The target is ribosome hibernation promoting factor from Gammaproteobacteria.

Target sequence (residues unprefixed): MQISVSGHHVQVTEAIEQYIHKKLGRLEKHFQPILSSQVVLTVDRNRQKAESTIHISGVEVFAEAESDNLYASIDKMSKKLDRKIIELKRKWVSKRHQGRQHNSE

Starting antibody Fv (heavy chain H: and light chain L:, each numbered sequentially): VH: QVQLVQSGAEVKKPGASVKVSCKGSGYTFTDYSMHWVRQAPGQRLEWIGEIFPTRGYARYNQKFKGRVTLTVDISASTAYMELSSLRSEDTAVYYCARFDSDLFAIDIWGQGTLVTVSS VL: DVVMTQSPLSLPVTPGEPASISCRSSQSLVGFFGILFLNWYLQKPGQSPQLLIYGGDGLASGVPDRFSGSGSGTDFTLKISRVEAEDVGVYYCMQTFGYLQTFGQGTKVEIK

Here is the predicted structure of the unmutated complex.
Amino acid sequence: MQISVSGHHVQVTEAIEQYIHKKLGRLEKHFQPILSSQVVLTVDRNRQKAESTIHISGVEVFAEAESDNLYASIDKMSKKLDRKIIELKRKWVSKRHQGRQHNSE
Amino acid sequence: QVQLVQSGAEVKKPGASVKVSCKGSGYTFTDYSMHWVRQAPGQRLEWIGEIFPTRGYARYNQKFKGRVTLTVDISASTAYMELSSLRSEDTAVYYCARFDSDLFAIDIWGQGTLVTVSS
Amino acid sequence: DVVMTQSPLSLPVTPGEPASISCRSSQSLVGFFGILFLNWYLQKPGQSPQLLIYGGDGLASGVPDRFSGSGSGTDFTLKISRVEAEDVGVYYCMQTFGYLQTFGQGTKVEIK
């Protein structure tokens, strides 16, 4: 997975990059293929926001989280991505089952 | 009636640019990514890239090394592929193609646009 | 890069008889949820490609059930149980697992 990290009003340190790679890397171990991820970090007064868009073949999955701690925001954002990918699995399995029964008759 | 309708054939000289349009109808344009694929005469299909309309994110076959740009106009339900610095080996039929994430497959193709690059 | 290799490249057929086309990938195409990221297309003469099979074995809408797909992580097969004259054209396998999406060389099916 190709990961790009950018910051608005925050310096993206090596520690932050390593943390993001760790969190998003867990997704990749369970969900292949993941082609790329764009992470945007924003610090604005008392708001520390993490956004990520991940790309799977033909699928774009977005999540964001905001808190007073940037590492906590990254954690929450990563958990939201995980839940959204699981929802796609259930949706895909359901549609494929319906489509196969319809086409096979 | 899902349709992808492409712009007409083009003849270009080497070094020029071409911009092919692809208008989608009969479906929600932003729910599907758009792929571009080409086929040189007598050759296999070759993937060019993909664009996601909602955020405008595009990804490319590195073979084209920044010569290709994919864009969309959501209000017109139209995707565009621009290929610059044309070479004679760029002579091909260019297809836009809708990707269905429920199938993880291209399901609908445009009619193709012949681009001829000759001196 | 995922290399897709089709066999045979030319397949003369007699109407009413079965036909089989092989596709091999240079790496596994098994992704999340056990999905096979392998699709089959037919390009009839003078036409755009059309989807036949998705996910290795799923029959696309409007495709006759004489077409079927099977496969494992790297070896895939398209079968036509009884070839008809309208089945002539070039058949392509395509992988959507890798960043660079790639097609096989094509198998030209024509009537003997």

All structures and effects on binding here are computed, not measured.

Round 1 tries H:S101Y + L:I35L + L:G58Q, which is expected to reduce affinity sharply. Beforehand, H:S101 rests against G58, L:I35 lies on W92, and L:G58 grazes R100. The variant cannot be placed reliably on the target, so contacts cannot explain the loss.

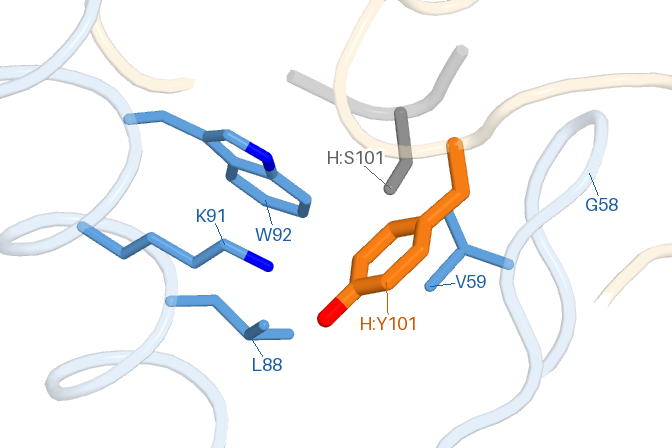
H:S101Y near G58, V59, L88, K91 and W92, with the old side chain gray, the new one orange and target residues blue. Throughout, dashed lines are the polar contacts of just the one model drawn; the discussion ignores those that don't recur across predictions.

In round 2, H:S101Y + L:I35L + L:T96L comes out behind in the prediction. The tyrosine leaves G58 for V59 and K91, hydrogen bonding to K91 and making a backbone hydrogen bond with W92. L:L35 adds R96, and L:L96 settles against S57. Added contacts evidently do not guarantee a better design.

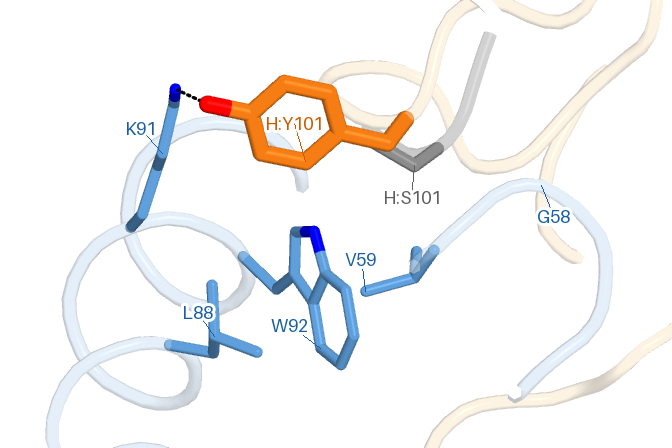
H:S101Y beside target G58, V59, L88, K91 and W92.

Round 3, H:F99V, is predicted to be beneficial and becomes the incumbent, the design that further changes build on. This CDR-H3 position gives up S57 but keeps G58, while H:S33 gains G58, H:L103 gains K95 and H:F104 gains I56. Removing the bulky ring may let neighboring residues sit closer.

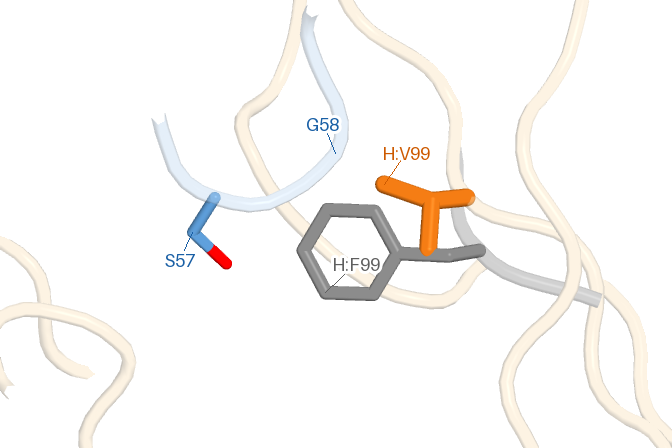
H:F99V beside target S57 and G58.

Round 4 makes H:D102F, which is predicted to be neutral and is not kept. The CDR-H3 aspartate lies against K91 and K95, whereas phenylalanine touches only K91. A new contact between L:F32 and I85 may offset losing an acid beside these lysines.

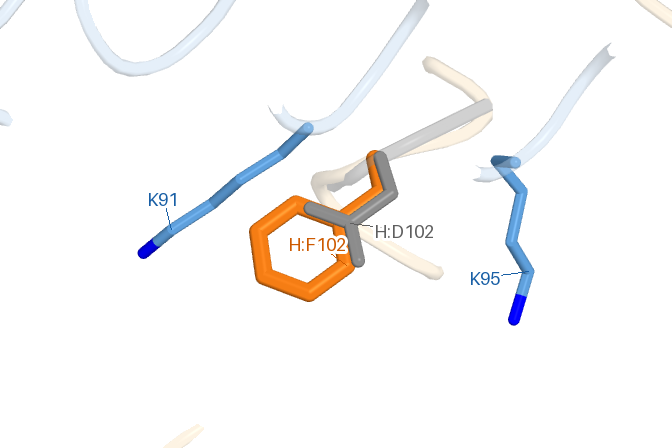
H:D102F with target K91 and K95.

In round 5, H:D102E + L:G58I + L:Y99H comes out level in the prediction, so the incumbent stays. The glutamate forms a salt bridge with K95 and L:I58 meets W92 and R96, but L:H99 largely withdraws from target L35. Hydrogen bonds from H:E50 to G58 and L:Q101 to S57 also disappear. Gains and losses plausibly cancel.

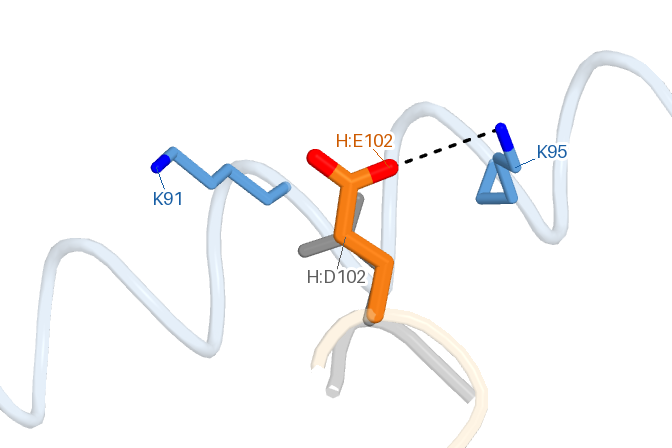
H:D102E with target K91 and K95.

Round 6, H:T54Y + H:L103Y + L:F97V, is predicted to be deleterious. Position H:54 still only brushes E60, while H:103 loses K95. In CDR-L3, valine keeps P33 but lacks the ring's contact with Q32. Either loss of packing could be responsible.

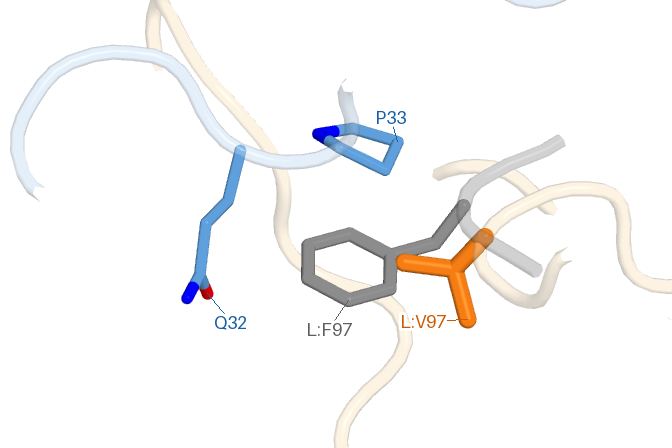
L:F97V beside target Q32 and P33.

Round 7 combines H:Y57F + L:F37W + L:Q101P, with little expected effect on affinity, and none is kept. The larger L:W37 extends from P33 to I56 and S57. Against that, removing the H:Y57 hydroxyl forfeits a hydrogen bond to S36, and proline cannot replace the one from L:Q101 to S57.

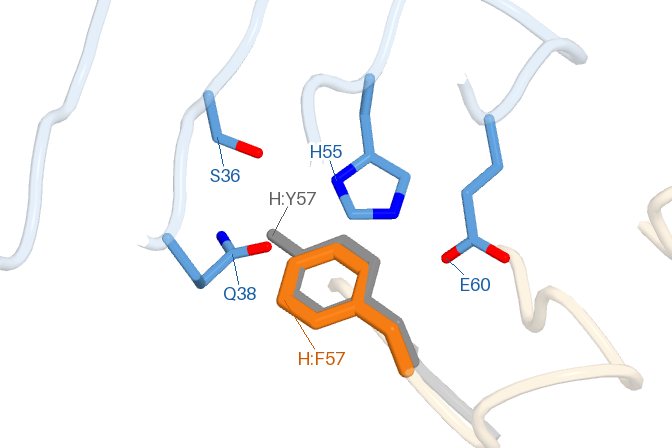
H:Y57F among target S36, Q38, H55 and E60.

In round 8, L:I35L + L:L36I + L:G58Q is expected to enhance affinity, and all three changes join the incumbent. L:L35 in CDR-L1 now spans W92 and R96, while L:I36 merely skims R100. In CDR-L2, where glycine hardly reached R96, glutamine lies against it and hydrogen bonds to its backbone. This grip may outweigh the lost salt bridge between L:D57 and R96, though no single change can be credited.

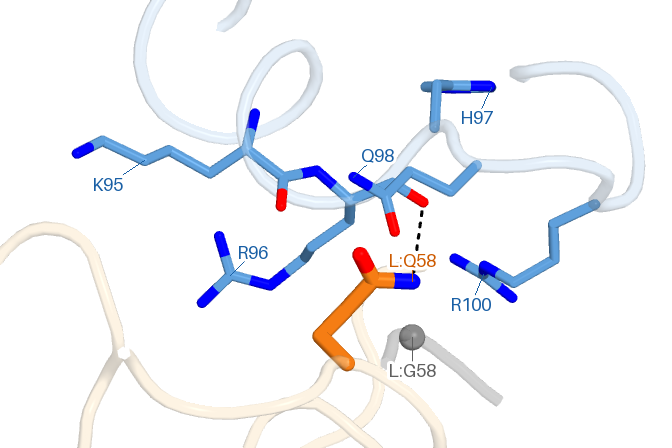
L:G58Q alongside target K95, R96, H97, Q98 and R100.

Round 9 tests H:S101Y alone, and it comes out far behind in the prediction. The backbone hydrogen bond with W92 persists, and the tyrosine adds packing with V59 and a hydrogen bond to K91. These contacts do not explain the loss; perhaps the ring fits this arrangement of the loops only under strain.

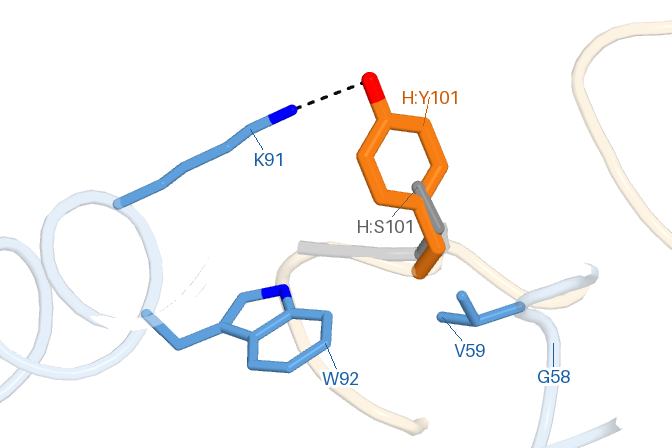
H:S101Y near target G58, V59, K91 and W92.

Round 10, L:Q101F, is predicted to be neutral and is set aside. This CDR-L3 position trades a hydrogen bond to S57 for packing against target L35 and S57. H:S33 replaces H:E50 as partner to the G58 backbone, while CDR-H3 loses its hydrogen bond with W92 and salt bridge with K91. The exchange appears even.

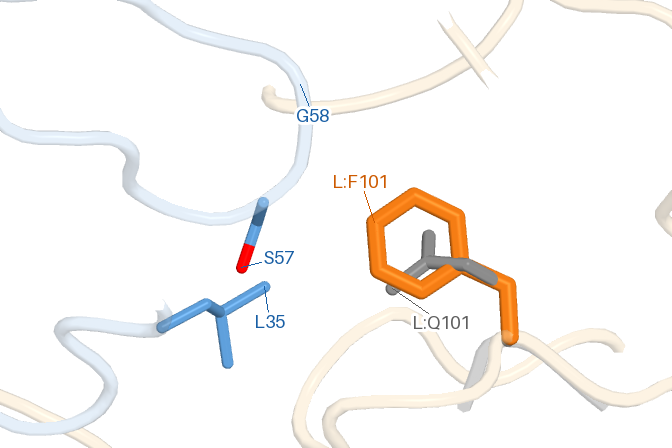
L:Q101F beside target L35, S57 and G58.

In round 11, H:S101Y + L:V30E + L:T96L is expected to reduce affinity greatly. The tyrosine again reaches V59 and K91, position L:30 has no stable contact before or after, and L:L96 rests on S57, which threonine scarcely touched. These light-chain changes do not rescue the tyrosine.

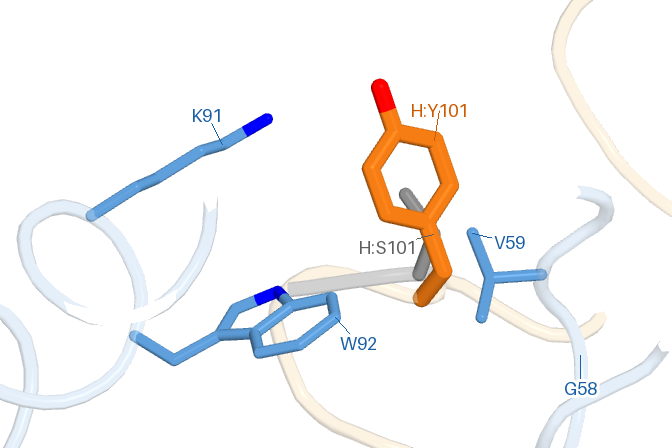
H:S101Y with target G58, V59, K91 and W92.

Round 12 brings H:Y57F + L:Q58N + L:F97L, predicted to be strongly deleterious. H:F57 keeps Q38 and H55 but loses the S36 hydrogen bond. The shorter L:N58 bonds to the backbone of H97 instead of R96, and L:L97 loses Q32. Since H:Y57F also appeared in a neutral combination, the hydroxyl alone may not account for the drop.

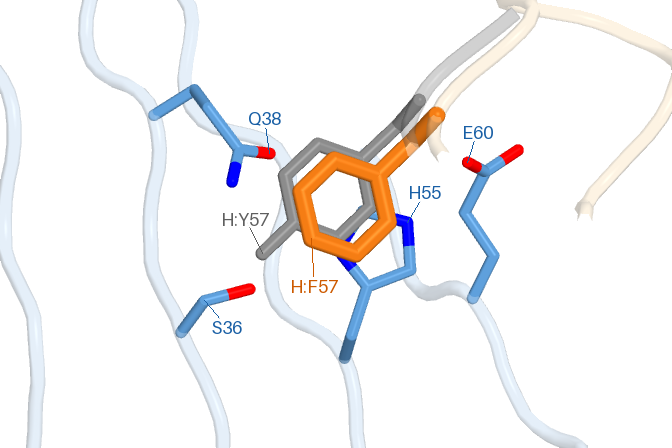
H:Y57F near target S36, Q38, H55 and E60.

With H:S33H + H:E50S + L:F32L, round 13 falls far behind in the prediction. H:H33 only grazes E60, and H:S50 loses the glutamate's hydrogen bond to G58. L:L32 keeps F31 and I56 but surrenders P33, W92 and the backbone pairing with Q32. H:F52 also leaves H55, G58 and V59, suggesting that the whole binder shifts.

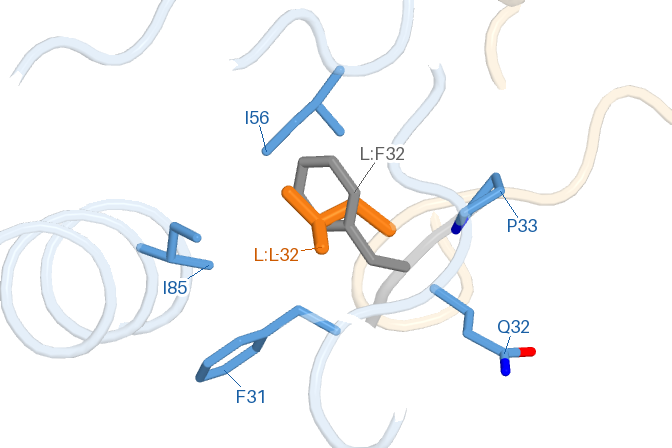
L:F32L near target F31, Q32, P33, I56 and I85, with the old binder laid onto the new pose.

Round 14, H:S101Y + L:T96L + L:Q101F, comes out ahead in the prediction and becomes the incumbent. The tyrosine now lies on V59 and E60, without its earlier bond to K91, and the backbone bond with W92 remains. L:L96 packs against S57 and makes a backbone hydrogen bond with it, L:F101 covers target L35 and S57, and H:S33 takes over the G58 bond from H:E50. Alone, H:S101Y is predicted to be very harmful and L:Q101F neutral, so the changes appear to cooperate. Repacking around S57 may give the tyrosine a better seat.

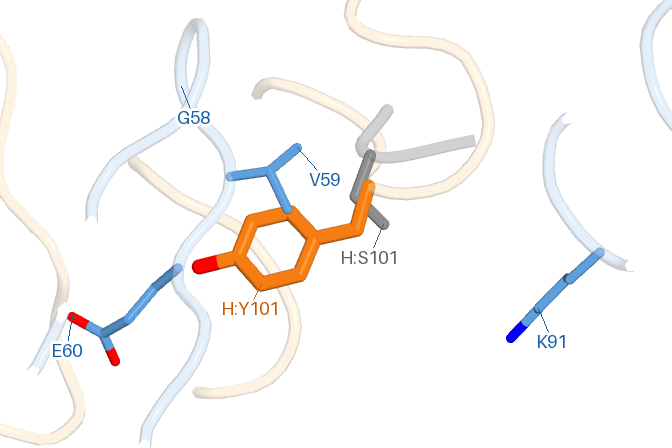
H:S101Y beside target G58, V59, E60 and K91.

In round 15, L:Y99F is expected to leave affinity about unchanged, and the tyrosine stays. The ring still contacts target Q2 and L35 but loses its hydrogen bond to Q2, while H:Y57 gains T53. The hydroxyl seems dispensable here.

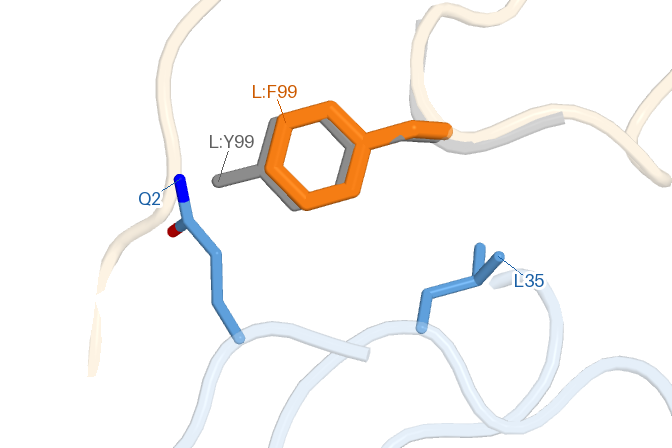
L:Y99F with target Q2 and L35.

Round 16, H:Y101S + L:L35I + L:F101R, is predicted to be highly deleterious. Serine keeps V59 but loses E60 and the W92 backbone bond, and isoleucine loses R96. Arginine replaces aromatic packing with a hydrogen bond to S57. Backbone bonds from H:D102 and H:L103 to R96 also vanish, so the damage is probably distributed.

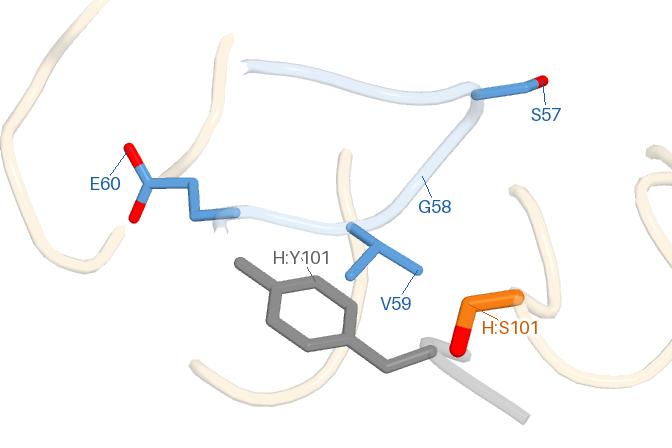
H:Y101S alongside target S57, G58, V59 and E60.

In round 17, H:S33R + L:G31D + L:Y99F is expected to reduce affinity severely. In the incumbent, H:S33 bonds to the G58 backbone, L:G31 brushes Q32 and L:Y99 meets target Q2 and L35. No dependable model of the new complex emerges. Because L:Y99F alone is predicted to be neutral, suspicion falls on the charged side chains replacing small ones.

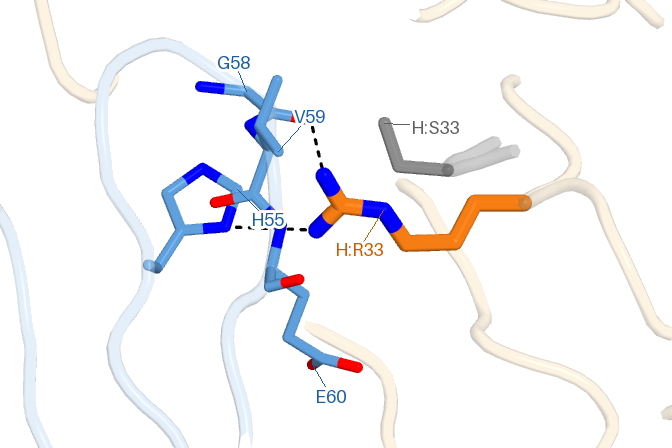
H:S33R near target H55, G58, V59 and E60.

The best design is that of round 14, which comes out far ahead of the start in the prediction and has a confidently modelled interface. It carries H:F99V + H:S101Y + L:I35L + L:L36I + L:G58Q + L:T96L + L:Q101F.

Final sequence: VH: QVQLVQSGAEVKKPGASVKVSCKGSGYTFTDYSMHWVRQAPGQRLEWIGEIFPTRGYARYNQKFKGRVTLTVDISASTAYMELSSLRSEDTAVYYCARVDYDLFAIDIWGQGTLVTVSS VL: DVVMTQSPLSLPVTPGEPASISCRSSQSLVGFFGLIFLNWYLQKPGQSPQLLIYGGDQLASGVPDRFSGSGSGTDFTLKISRVEAEDVGVYYCMQLFGYLFTFGQGTKVEIK

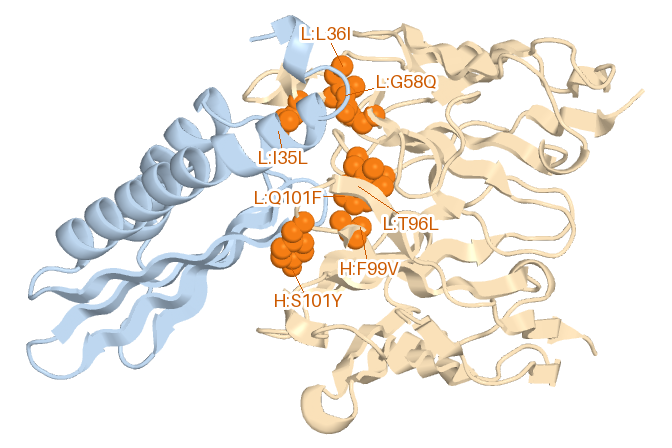
The final complex, with the target pale blue, the binder pale orange and side chains that differ from the start as orange spheres.

Against this target, the predictions favor close, largely nonpolar packing around H55 to E60, secured by backbone hydrogen bonds. That means a compact valine at H:99, a small hydrogen-bonding residue at H:33, the rings of H:F52, H:Y57 and H:F104, and H:Y101, L:L96 and L:F101 as a set.

They also favor aromatics at L:32, L:33 and L:97 to cover F31 to P33 and the nearby helix face, and a ring at L:99 against target L35. Around W92 and R96, the preferred combination has leucine at L:35 and glutamine at L:58, which reaches the R96 backbone. An acid at H:102 complements K91 and K95 but appears optional.

The predictions argue against tyrosine at H:101 without both CDR-L3 partners. With less certainty, since these changes come only in groups, they also disfavor bulky residues at H:33, smaller side chains at L:32 or L:97, and arginine at L:101.